Engineer: The target is carbon monoxide dehydrogenase from Alphaproteobacteria, possibly one domain of it: MPQIKQTFTVNHPRAIVWARFQDLPQVADCLPGASLADPVSAKHAGGRMTVKLGPVRADFTGTVDIDADEASYSGKITGSGIDKRHGSRAKGDIVYSLKETANGAATQVGVVVDYTLAGSLAQFARGGIVDAVADQICRDFATNLEAQLNAERERAVESAKDERRMDPAGTAVKPAPRRSNELNALGLIVSILRRKMQVLLGRA
The starting antibody has heavy (H:) and light (L:) variable chains, each numbered sequentially: VH: QVQLVESGGGLVQPGGSLRLSCAASGLTISDHFMNWVRQAPGKGLEWVSVIKPSGFTYYADSVKGRFTISRHNSKNTLYLEMNSLRPEDTAVYYCARNADDMYYYFDVWGQGTTVTVSS VL: DIQLTQSPSSLSASVGDRVTITCQASQDLEGYSNWYQQKPGKAPKLLIYDDTNLHTGVPSRFSASGSGTDFTFTISSLQPEDIATYYCQHLDQLYNYRYTFGGGTKVEIK

The predicted pose of the binder on its target:
Amino acid sequence: MPQIKQTFTVNHPRAIVWARFQDLPQVADCLPGASLADPVSAKHAGGRMTVKLGPVRADFTGTVDIDADEASYSGKITGSGIDKRHGSRAKGDIVYSLKETANGAATQVGVVVDYTLAGSLAQFARGGIVDAVADQICRDFATNLEAQLNAERERAVESAKDERRMDPAGTAVKPAPRRSNELNALGLIVSILRRKMQVLLGRA
Amino acid sequence: QVQLVESGGGLVQPGGSLRLSCAASGLTISDHFMNWVRQAPGKGLEWVSVIKPSGFTYYADSVKGRFTISRHNSKNTLYLEMNSLRPEDTAVYYCARNADDMYYYFDVWGQGTTVTVSS
Amino acid sequence: DIQLTQSPSSLSASVGDRVTITCQASQDLEGYSNWYQQKPGKAPKLLIYDDTNLHTGVPSRFSASGSGTDFTFTISSLQPEDIATYYCQHLDQLYNYRYTFGGGTKVEIK
Repeated sequence: MPQIKQTFTVNHPRAIVWARFQDLPQVADCLPGASLADPVSAKHAGGRMTVKLGPVRADFTGTVDIDADEASYSGKITGSGIDKRHGSRAKGDIVYSLKETANGAATQVGVVVDYTLAGSLAQFARGGIVDAVADQICRDFATNLEAQLNAERERAVESAKDERRMDPAGTAVKPAPRRSNELNALGLIVSILRRKMQVLLGRA
Repeated sequence: QVQLVESGGGLVQPGGSLRLSCAASGLTISDHFMNWVRQAPGKGLEWVSVIKPSGFTYYADSVKGRFTISRHNSKNTLYLEMNSLRPEDTAVYYCARNADDMYYYFDVWGQGTTVTVSS
Repeated sequence: DIQLTQSPSSLSASVGDRVTITCQASQDLEGYSNWYQQKPGKAPKLLIYDDTNLHTGVPSRFSASGSGTDFTFTISSLQPEDIATYYCQHLDQLYNYRYTFGGGTKVEIK
């Protein structure tokens, strides 16, 4: 089976990155062209993935099975899908692992993918175009993940400042708490939709 | 030369247990999606369960929690362990293989084994 | 749950007739339909996979088509050996990992 190896750094602690990897809807929001079908569980998800393979737009519908190991900060994702328009199929085995770097301030993510393509799209498995696409997906994922986590950190910092604010009368007055889950979700959704629209519309 | 042979069917009372076997030749069970499909008397086909090469298993809602699909790789044998059996589990049980681990149709079927659940 | 509604449940036709069976999914699964033949007392046999492809050794009088939620299976010229029950099948790849069969269509000769 052809194999892809990718490594990237996320400037957040490993525990934070690991927790995000367990949130499949938010992980999918970091993947350009991906969407999940409801319901989603910790071990299984159905969904769609659109991938541009040179001049061809592949549109896969399929499922993934997930086996995460918190003790080792690693996981295995096995998946398969169909591109009905091109009479094509894919399967993939993904192993990912998280290592601490920068004295625990950052995380190195390692990804190993074993994949197979069948049907008319199988020609791309031989030509290195899948490697180039995988590299671009990993760069976009790392960028989007960093942006998500940065936005959460900025909100946490602003909330901590608000909680320590006191009025001049000496009583501890906190601003009305924002609905942080709702606002975080909206902010992340807007940023991801902008990115997906950019990729979908082919803007480089 | 690819063949699947089911065994272990029989008569059992409601609430009882039974284990079905499916012996394979000409294929390696652990390399394929392997399924159980059943057919009640005079009724249509009903998918029961699958085990993937990865070891992940899936079940129809009607059997979830009562049935367990498994395999023994060195014996090249697929199993269906059926517990808390009900009269509506009465059927011919087939084992079936997906054509490939990327294809979602069944190209090889066994001849079936009959399970009857009645008082 | 995704359901496949197969119509008719039975039919009777003469040798040489064109026979049409329909299969309707309760929602678009964005996957392929597959078709099986089952003769009395026998295991099912694959006829057509991935909407339109004939399995090895299947006569060309069998065909299928469709998209979205509506799928059609056709025997262009019914033969005596085509007496069987026919099933459509699909996989739910979006919501629950589940294979689903239609209710079957029993085909008989007048």
Structures and rankings alike are computed predictions of interface quality, with no experiment behind them. What happens with H:K52R, L:Y32N, L:D50I and L:Q93S together?

Analyst: The mutant is predicted to bind far worse, so the start remains the running best. In the start, H:Lys52 in CDR-H2 forms a salt bridge with target Asp65, L:Tyr32 in CDR-L1 lies against target Ile82, Lys84 and Arg89, L:Asp50 in CDR-L2 pairs with target Arg89, and L:Gln93 in CDR-L3 rests on target Thr61. The mutant's placement can't be trusted, so its new contacts are unknown. One likely factor is that isoleucine cannot answer the charge of Arg89, but the four mutations are not separated.

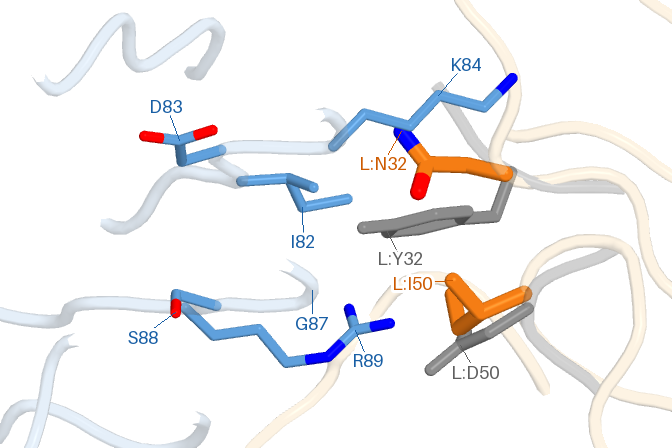
Close-up of L:Y32N and L:D50I laid onto the earlier pose, old side chains gray, new ones orange, and target Ile82, Asp83, Lys84, Gly87, Ser88 and Arg89 blue. Here and below, any dashes link polar atoms that lie close in one sampled model; the discussion ignores those that don't recur across predictions.

Engineer: From the same start, what does L:Q93K do alone?

Analyst: Predicted affinity is far lower, and the start stays in place. L:Gln93 is a neutral side chain resting on target Thr61. With lysine there, the model no longer settles on a dependable arrangement. Perhaps the added positive charge is poorly served beside threonine, which offers no opposite charge.

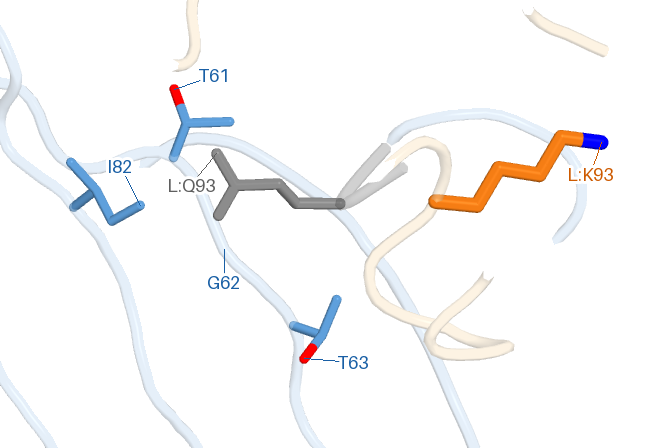
Close-up of L:Q93K laid onto the earlier pose, with target Thr61, Gly62, Thr63 and Ile82.

Engineer: Next is a group: H:D101G, H:Y104R, L:E30L and L:Y95F.

Analyst: This mutant comes out far behind in the prediction, and the start is kept. In CDR-H3, H:Asp101 has a salt bridge with target Lys91, while H:Tyr104 hydrogen-bonds to target Ser80 and lies on Ile82. In CDR-L1, L:Glu30 pairs with target Arg48 and hydrogen-bonds to Thr61. L:Tyr95 in CDR-L3 has only slight contact with target Asp38 and Pro39. No reliable new pose emerges. Losing two acids that face basic target residues probably hurts, though the group hides each mutation's share.

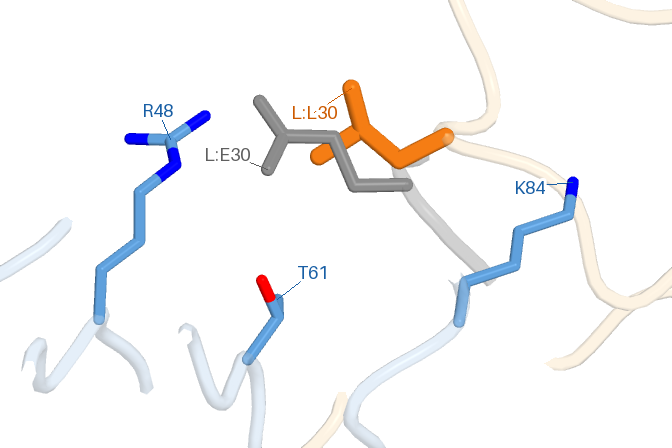
Close-up of L:E30L laid onto the earlier pose, with target Arg48, Thr61 and Lys84.

Engineer: What about L:Y97F, at the CDR-L3 position near target His44 and Thr63?

Analyst: It is predicted to bind far better and becomes the running best, so Phe97 is carried forward. The contacts don't explain the size of this gain: tyrosine touches His44 and Thr63 only lightly, and phenylalanine keeps just a light touch on Thr63.

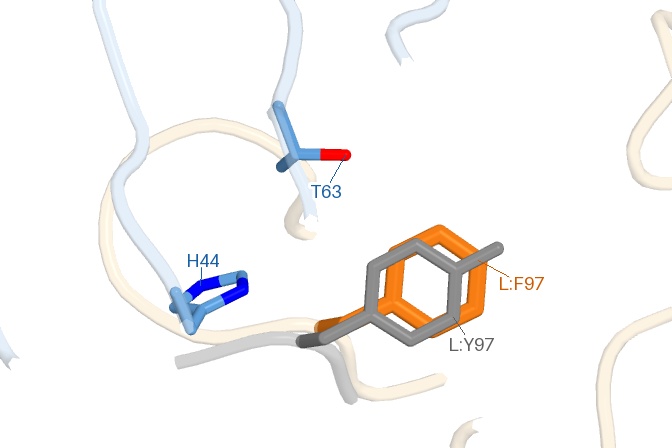
Close-up of L:Y97F, with target His44 and Thr63.

Engineer: On that background, how does H:S54R fare?

Analyst: The prediction shows a large loss, and the L:Y97F design stays the running best. H:Ser54, in CDR-H2, makes light contact with target Asp65 and Thr78. The arginine mutant has no trustworthy pose, so the contacts don't show why it fails. Arginine is much larger than serine and charged, but whether either property is to blame here remains open.

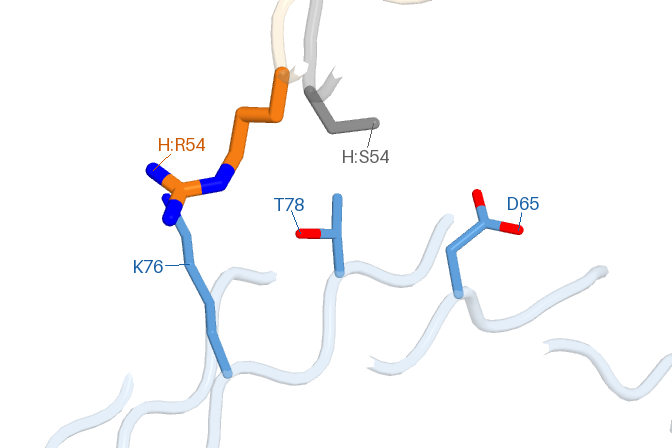
Close-up of H:S54R laid onto the earlier pose, with target Asp65, Lys76 and Thr78.

Engineer: And H:F56Y, H:D101H and H:Y104G combined?

Analyst: Predicted affinity drops sharply; nothing is carried forward. H:Phe56 in CDR-H2 covers target Asp65, Ile66 and Asp67. H:Asp101 holds its salt bridge with Lys91, and H:Tyr104 reaches Ser80 and Ile82. The model is unsure where the mutant sits. Histidine lacks the negative charge that suits Lys91, a plausible part of the loss, but the three mutations cannot be told apart.

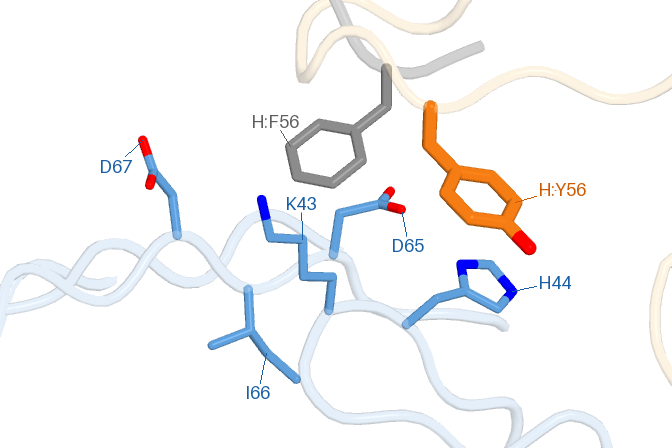
Close-up of H:F56Y, with target Lys43, His44, Asp65, Ile66 and Asp67.

Engineer: What does L:Y95W do by itself?

Analyst: It comes out much worse in the prediction, leaving the running best unchanged. L:Tyr95 now sits against target Ala37. The tryptophan version yields no dependable placement. Tryptophan is also aromatic but bulkier, so a lack of room is a reasonable guess.

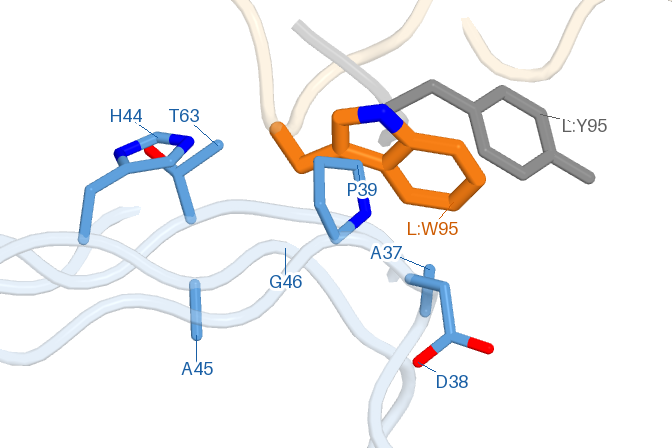
Close-up of L:Y95W laid onto the earlier pose, with target Ala37, Asp38, Pro39, His44, Ala45, Gly46 and Thr63.

Engineer: Consider H:Y58D, H:D101Y, L:L29H and L:G31V.

Analyst: A large predicted loss, and the running best holds. H:Tyr58 in CDR-H2 lies on target His44 and hydrogen-bonds to Asp65, while H:Asp101 pairs with Lys91. In CDR-L1, L:Leu29 grazes Thr61, and L:Gly31 hydrogen-bonds to Lys84 through its backbone. None of the replacements has a reliably modelled contact. Aspartate at H:58 would put a negative charge near acidic Asp65, which may contribute, but the four changes are entangled.

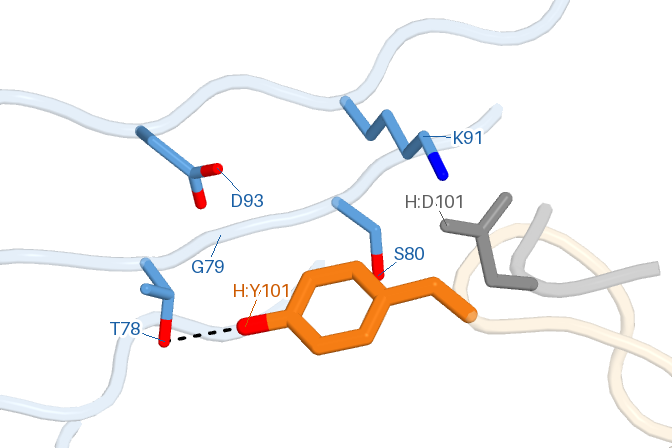
Close-up of H:D101Y, with target Thr78, Gly79, Ser80, Lys91 and Asp93.

Engineer: Now H:P53T, H:A99P and L:Q93F.

Analyst: This mutant is predicted to bind better, and all three mutations enter the running best. H:53 in CDR-H2 and H:99 in CDR-H3 have no lasting contact with the target before or after. At L:93, glutamine covers target Gly62 and Thr63; phenylalanine keeps both and adds Thr61 and Ile82. The larger, nonpolar ring probably suits Ile82, though the gain belongs to the trio as tested.

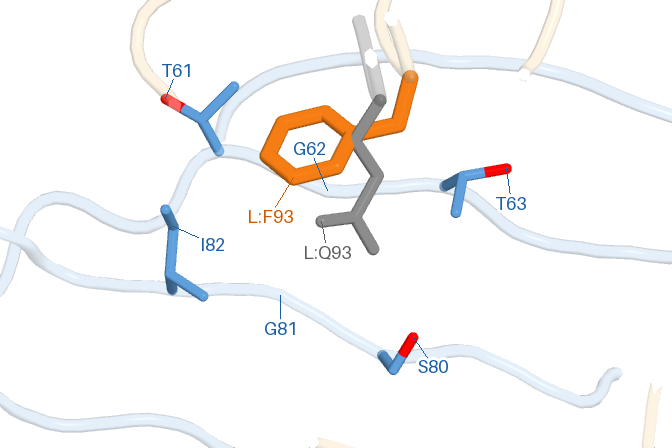
Close-up of L:Q93F, with target Thr61, Gly62, Thr63, Ser80, Gly81 and Ile82.

Engineer: What follows from H:F56Y, H:Y104K, L:E30D and L:G31D?

Analyst: Predicted affinity is far lower, so none is kept. H:Phe56 covers target Lys43, Asp65, Ile66 and Asp67, and H:Tyr104 hydrogen-bonds to Ser80. L:Glu30 pairs with Arg48 and hydrogen-bonds to Thr61; L:Gly31 uses its backbone to bond with Lys84. The mutant's pose is too uncertain to read. Aspartate keeps the charge of Glu30 but is shorter, so it may reach Arg48 less well; that is only one candidate among four.

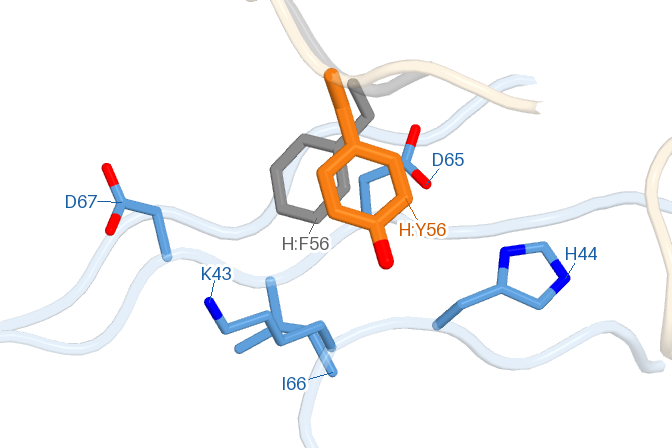
Close-up of H:F56Y laid onto the earlier pose, with target Lys43, His44, Asp65, Ile66 and Asp67.

Engineer: And H:S54G alone?

Analyst: It is predicted to bind about as well as the running best, which keeps its serine. H:Ser54 rests on target Thr78; glycine gives that up for a faint touch on Lys76. The small serine side chain probably contributes little here.

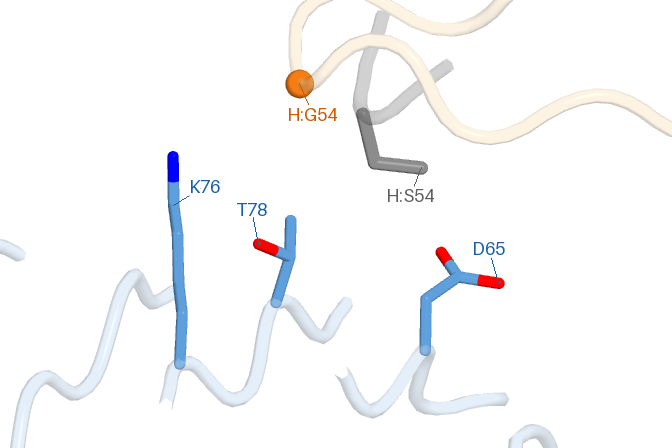
Close-up of H:S54G, with target Asp65, Lys76 and Thr78.

Engineer: How does H:K52R compare when made alone?

Analyst: The prediction shows no real change, and lysine stays in the running best. Arginine preserves the salt bridge and close contact with target Asp65 and adds a hydrogen bond to Thr63. Nearby, H:Ser54 also gains a hydrogen bond and closer contact with Asp65. Either basic side chain can answer the aspartate's charge, which probably explains the tie; the extra contacts bring no predicted gain.

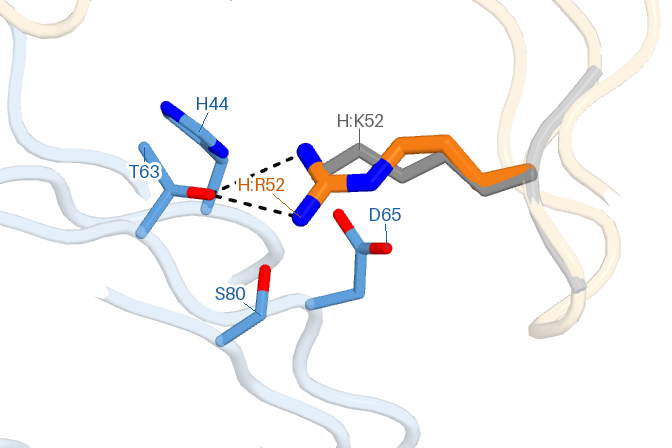
Close-up of H:K52R, with target His44, Thr63, Asp65 and Ser80.

Engineer: Take L:L94D, in CDR-L3.

Analyst: It is predicted to bind worse, and leucine is retained. L:Leu94 lies on target Ala37, Gly47 and Thr61. Aspartate only brushes Ala37 and Asp38, although H:Asp101 gains a backbone hydrogen bond to Ser80. The likely problem is a charged side chain replacing a greasy one, with acidic Asp38 close by.

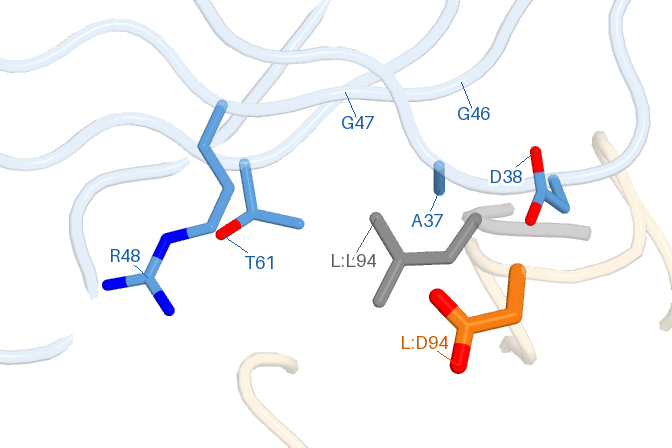
Close-up of L:L94D, with target Ala37, Asp38, Gly46, Gly47, Arg48 and Thr61.

Engineer: What about H:K52H, H:Y103W and L:L94H as a set?

Analyst: The set falls far behind in the prediction and is dropped. H:Lys52 has its salt bridge with target Asp65, H:Tyr103 in CDR-H3 lies against Arg89, and L:Leu94 covers Ala37, Gly47 and Thr61. No replacement contact can be read with confidence. Histidine is more polar than leucine, perhaps a poor match at L:94, but the set doesn't isolate it.

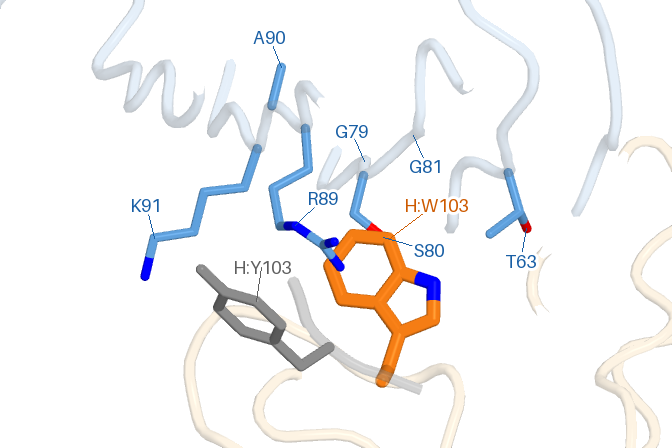
Close-up of H:Y103W laid onto the earlier pose, with target Thr63, Gly79, Ser80, Gly81, Arg89, Ala90 and Lys91.

Engineer: Next, H:S54R, L:S33V, L:F97Y and L:R98Q.

Analyst: Here there is a predicted gain, and the four-mutation version becomes the running best. Arg54 keeps the contact with target Thr78 and adds a salt bridge with Asp93. L:F97Y restores the starting tyrosine, still against Thr63. L:33 in CDR-L1 and L:98 in CDR-L3 lack lasting target contact either way. Elsewhere, H:Asp101 gains a backbone hydrogen bond to Ser80 and L:Leu94 reaches Gly46, while L:Glu30 loses its hydrogen bond to Thr61. The new opposite-charge pair is a likely help, but the credit is shared. H:S54R alone did badly in an earlier background, so its value may depend on the surrounding changes.

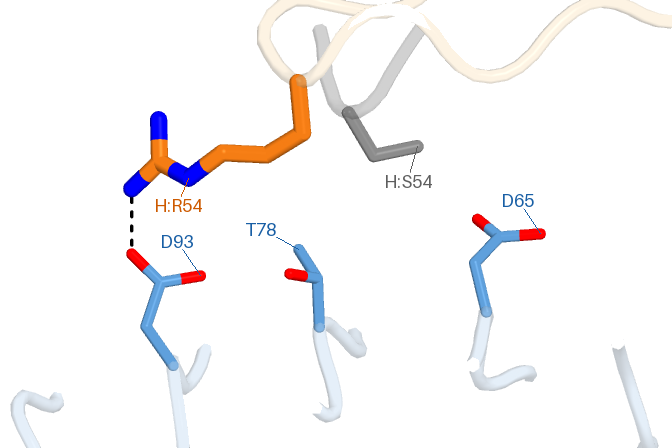
Close-up of H:S54R, with target Asp65, Thr78 and Asp93.

Engineer: Then H:Y58S, H:M102Y and H:Y103Q?

Analyst: Predicted affinity is much lower, and the running best stands. H:Tyr58 contacts and hydrogen-bonds to target Asp65. H:Met102 in CDR-H3 lies on Arg89, Ala90 and Lys91, with a backbone hydrogen bond to Arg89, and H:Tyr103 also covers Arg89. The mutant's arrangement is unreliable. Serine and glutamine lack tyrosine's aromatic surface, which may matter, but no single change can be blamed.

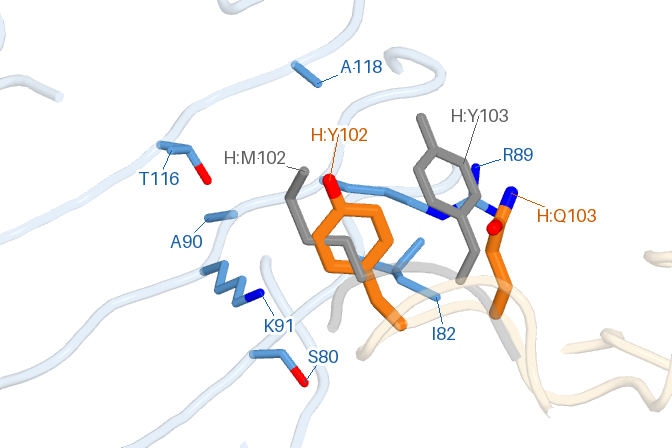
Close-up of H:M102Y and H:Y103Q, with target Ser80, Ile82, Arg89, Ala90, Lys91, Thr116 and Ala118.

Engineer: And H:R54L, L:L29Y, L:Y32R and L:D51E?

Analyst: It is predicted to bind far worse, and the running best is unchanged. The antibody is modelled in a different pose. H:Arg54 gives up Thr78 and the Asp93 salt bridge, and Leu54 instead meets target Val95, Val112, Val113 and Asp114. L:Leu29's slight touch on Lys84 becomes a slight touch on Arg89. L:Tyr32 leaves Ile82, Lys84 and Arg89, and its arginine replacement lies near target Arg126, where like charges probably repel. L:Asp51 in CDR-L2 loses its Lys84 salt bridge, and glutamate finds no lasting partner. The shifted pose blurs each mutation's effect.

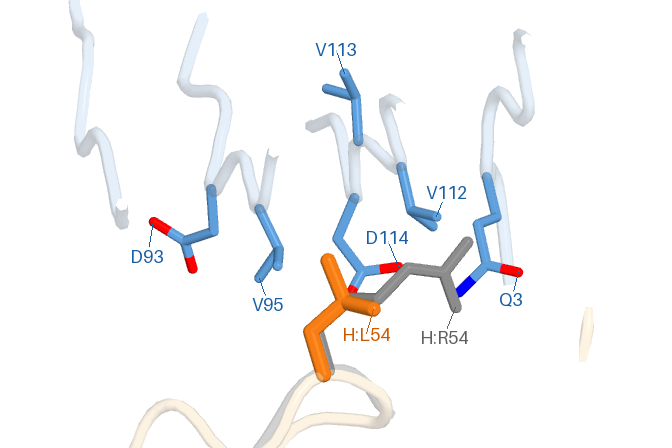
Close-up of H:R54L, the old binder laid onto the new pose, with target Gln3, Asp93, Val95, Val112, Val113 and Asp114.

Engineer: Which design leads overall, and what does this target want from a binder?

Analyst: The overall best is the mutant that brought in H:S54R, L:S33V, L:F97Y and L:R98Q on top of H:P53T, H:A99P and L:Q93F. It is predicted to bind far better than the start: VH: QVQLVESGGGLVQPGGSLRLSCAASGLTISDHFMNWVRQAPGKGLEWVSVIKTRGFTYYADSVKGRFTISRHNSKNTLYLEMNSLRPEDTAVYYCARNPDDMYYYFDVWGQGTTVTVSS VL: DIQLTQSPSSLSASVGDRVTITCQASQDLEGYVNWYQQKPGKAPKLLIYDDTNLHTGVPSRFSASGSGTDFTFTISSLQPEDIATYYCQHLDFLYNYQYTFGGGTKVEIK

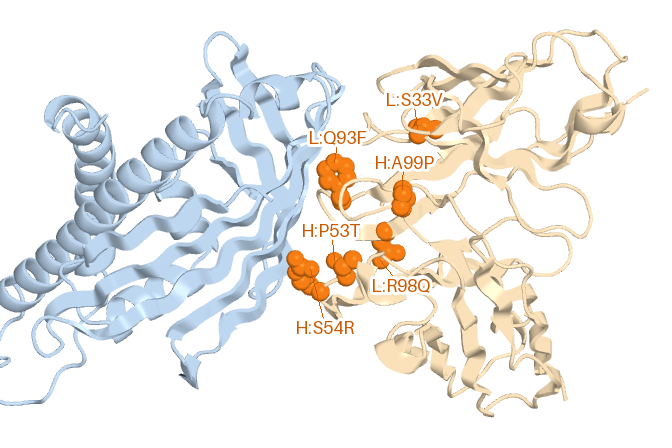
The whole final complex, target pale blue and binder pale orange, with side chains that differ from the start as orange spheres.

The predictions favor matching charges across the interface. Target Arg48, Lys84, Arg89 and Lys91 face acids at L:Glu30, L:Asp51, L:Asp50 and H:Asp101; every mutant that changes one of these does far worse, but always alongside other changes. Target Asp65 wants a basic partner at H:52, where lysine and arginine tie. Target Asp93 can pair with arginine at H:54, though only the later background supports that.

Between the charges, the predictions favor nonpolar or aromatic cover. Phenylalanine at L:93 comes with a gain, while lysine there is clearly unfavorable. Leucine suits L:94 better than aspartate. Tyrosine suits L:95 better than tryptophan. At L:97, both tyrosine and phenylalanine appear in improved designs, so that choice stays open. H:Phe56, H:Tyr58, H:Met102, H:Tyr103, H:Tyr104 and L:Tyr32 also line the interface and are best kept, on the weaker evidence of grouped changes. L:Gly31 contributes through its backbone, and its replacements likewise fail only in groups.

What to avoid, then, is an unpaired or like charge, extra bulk at L:95, and changing many contact residues at once.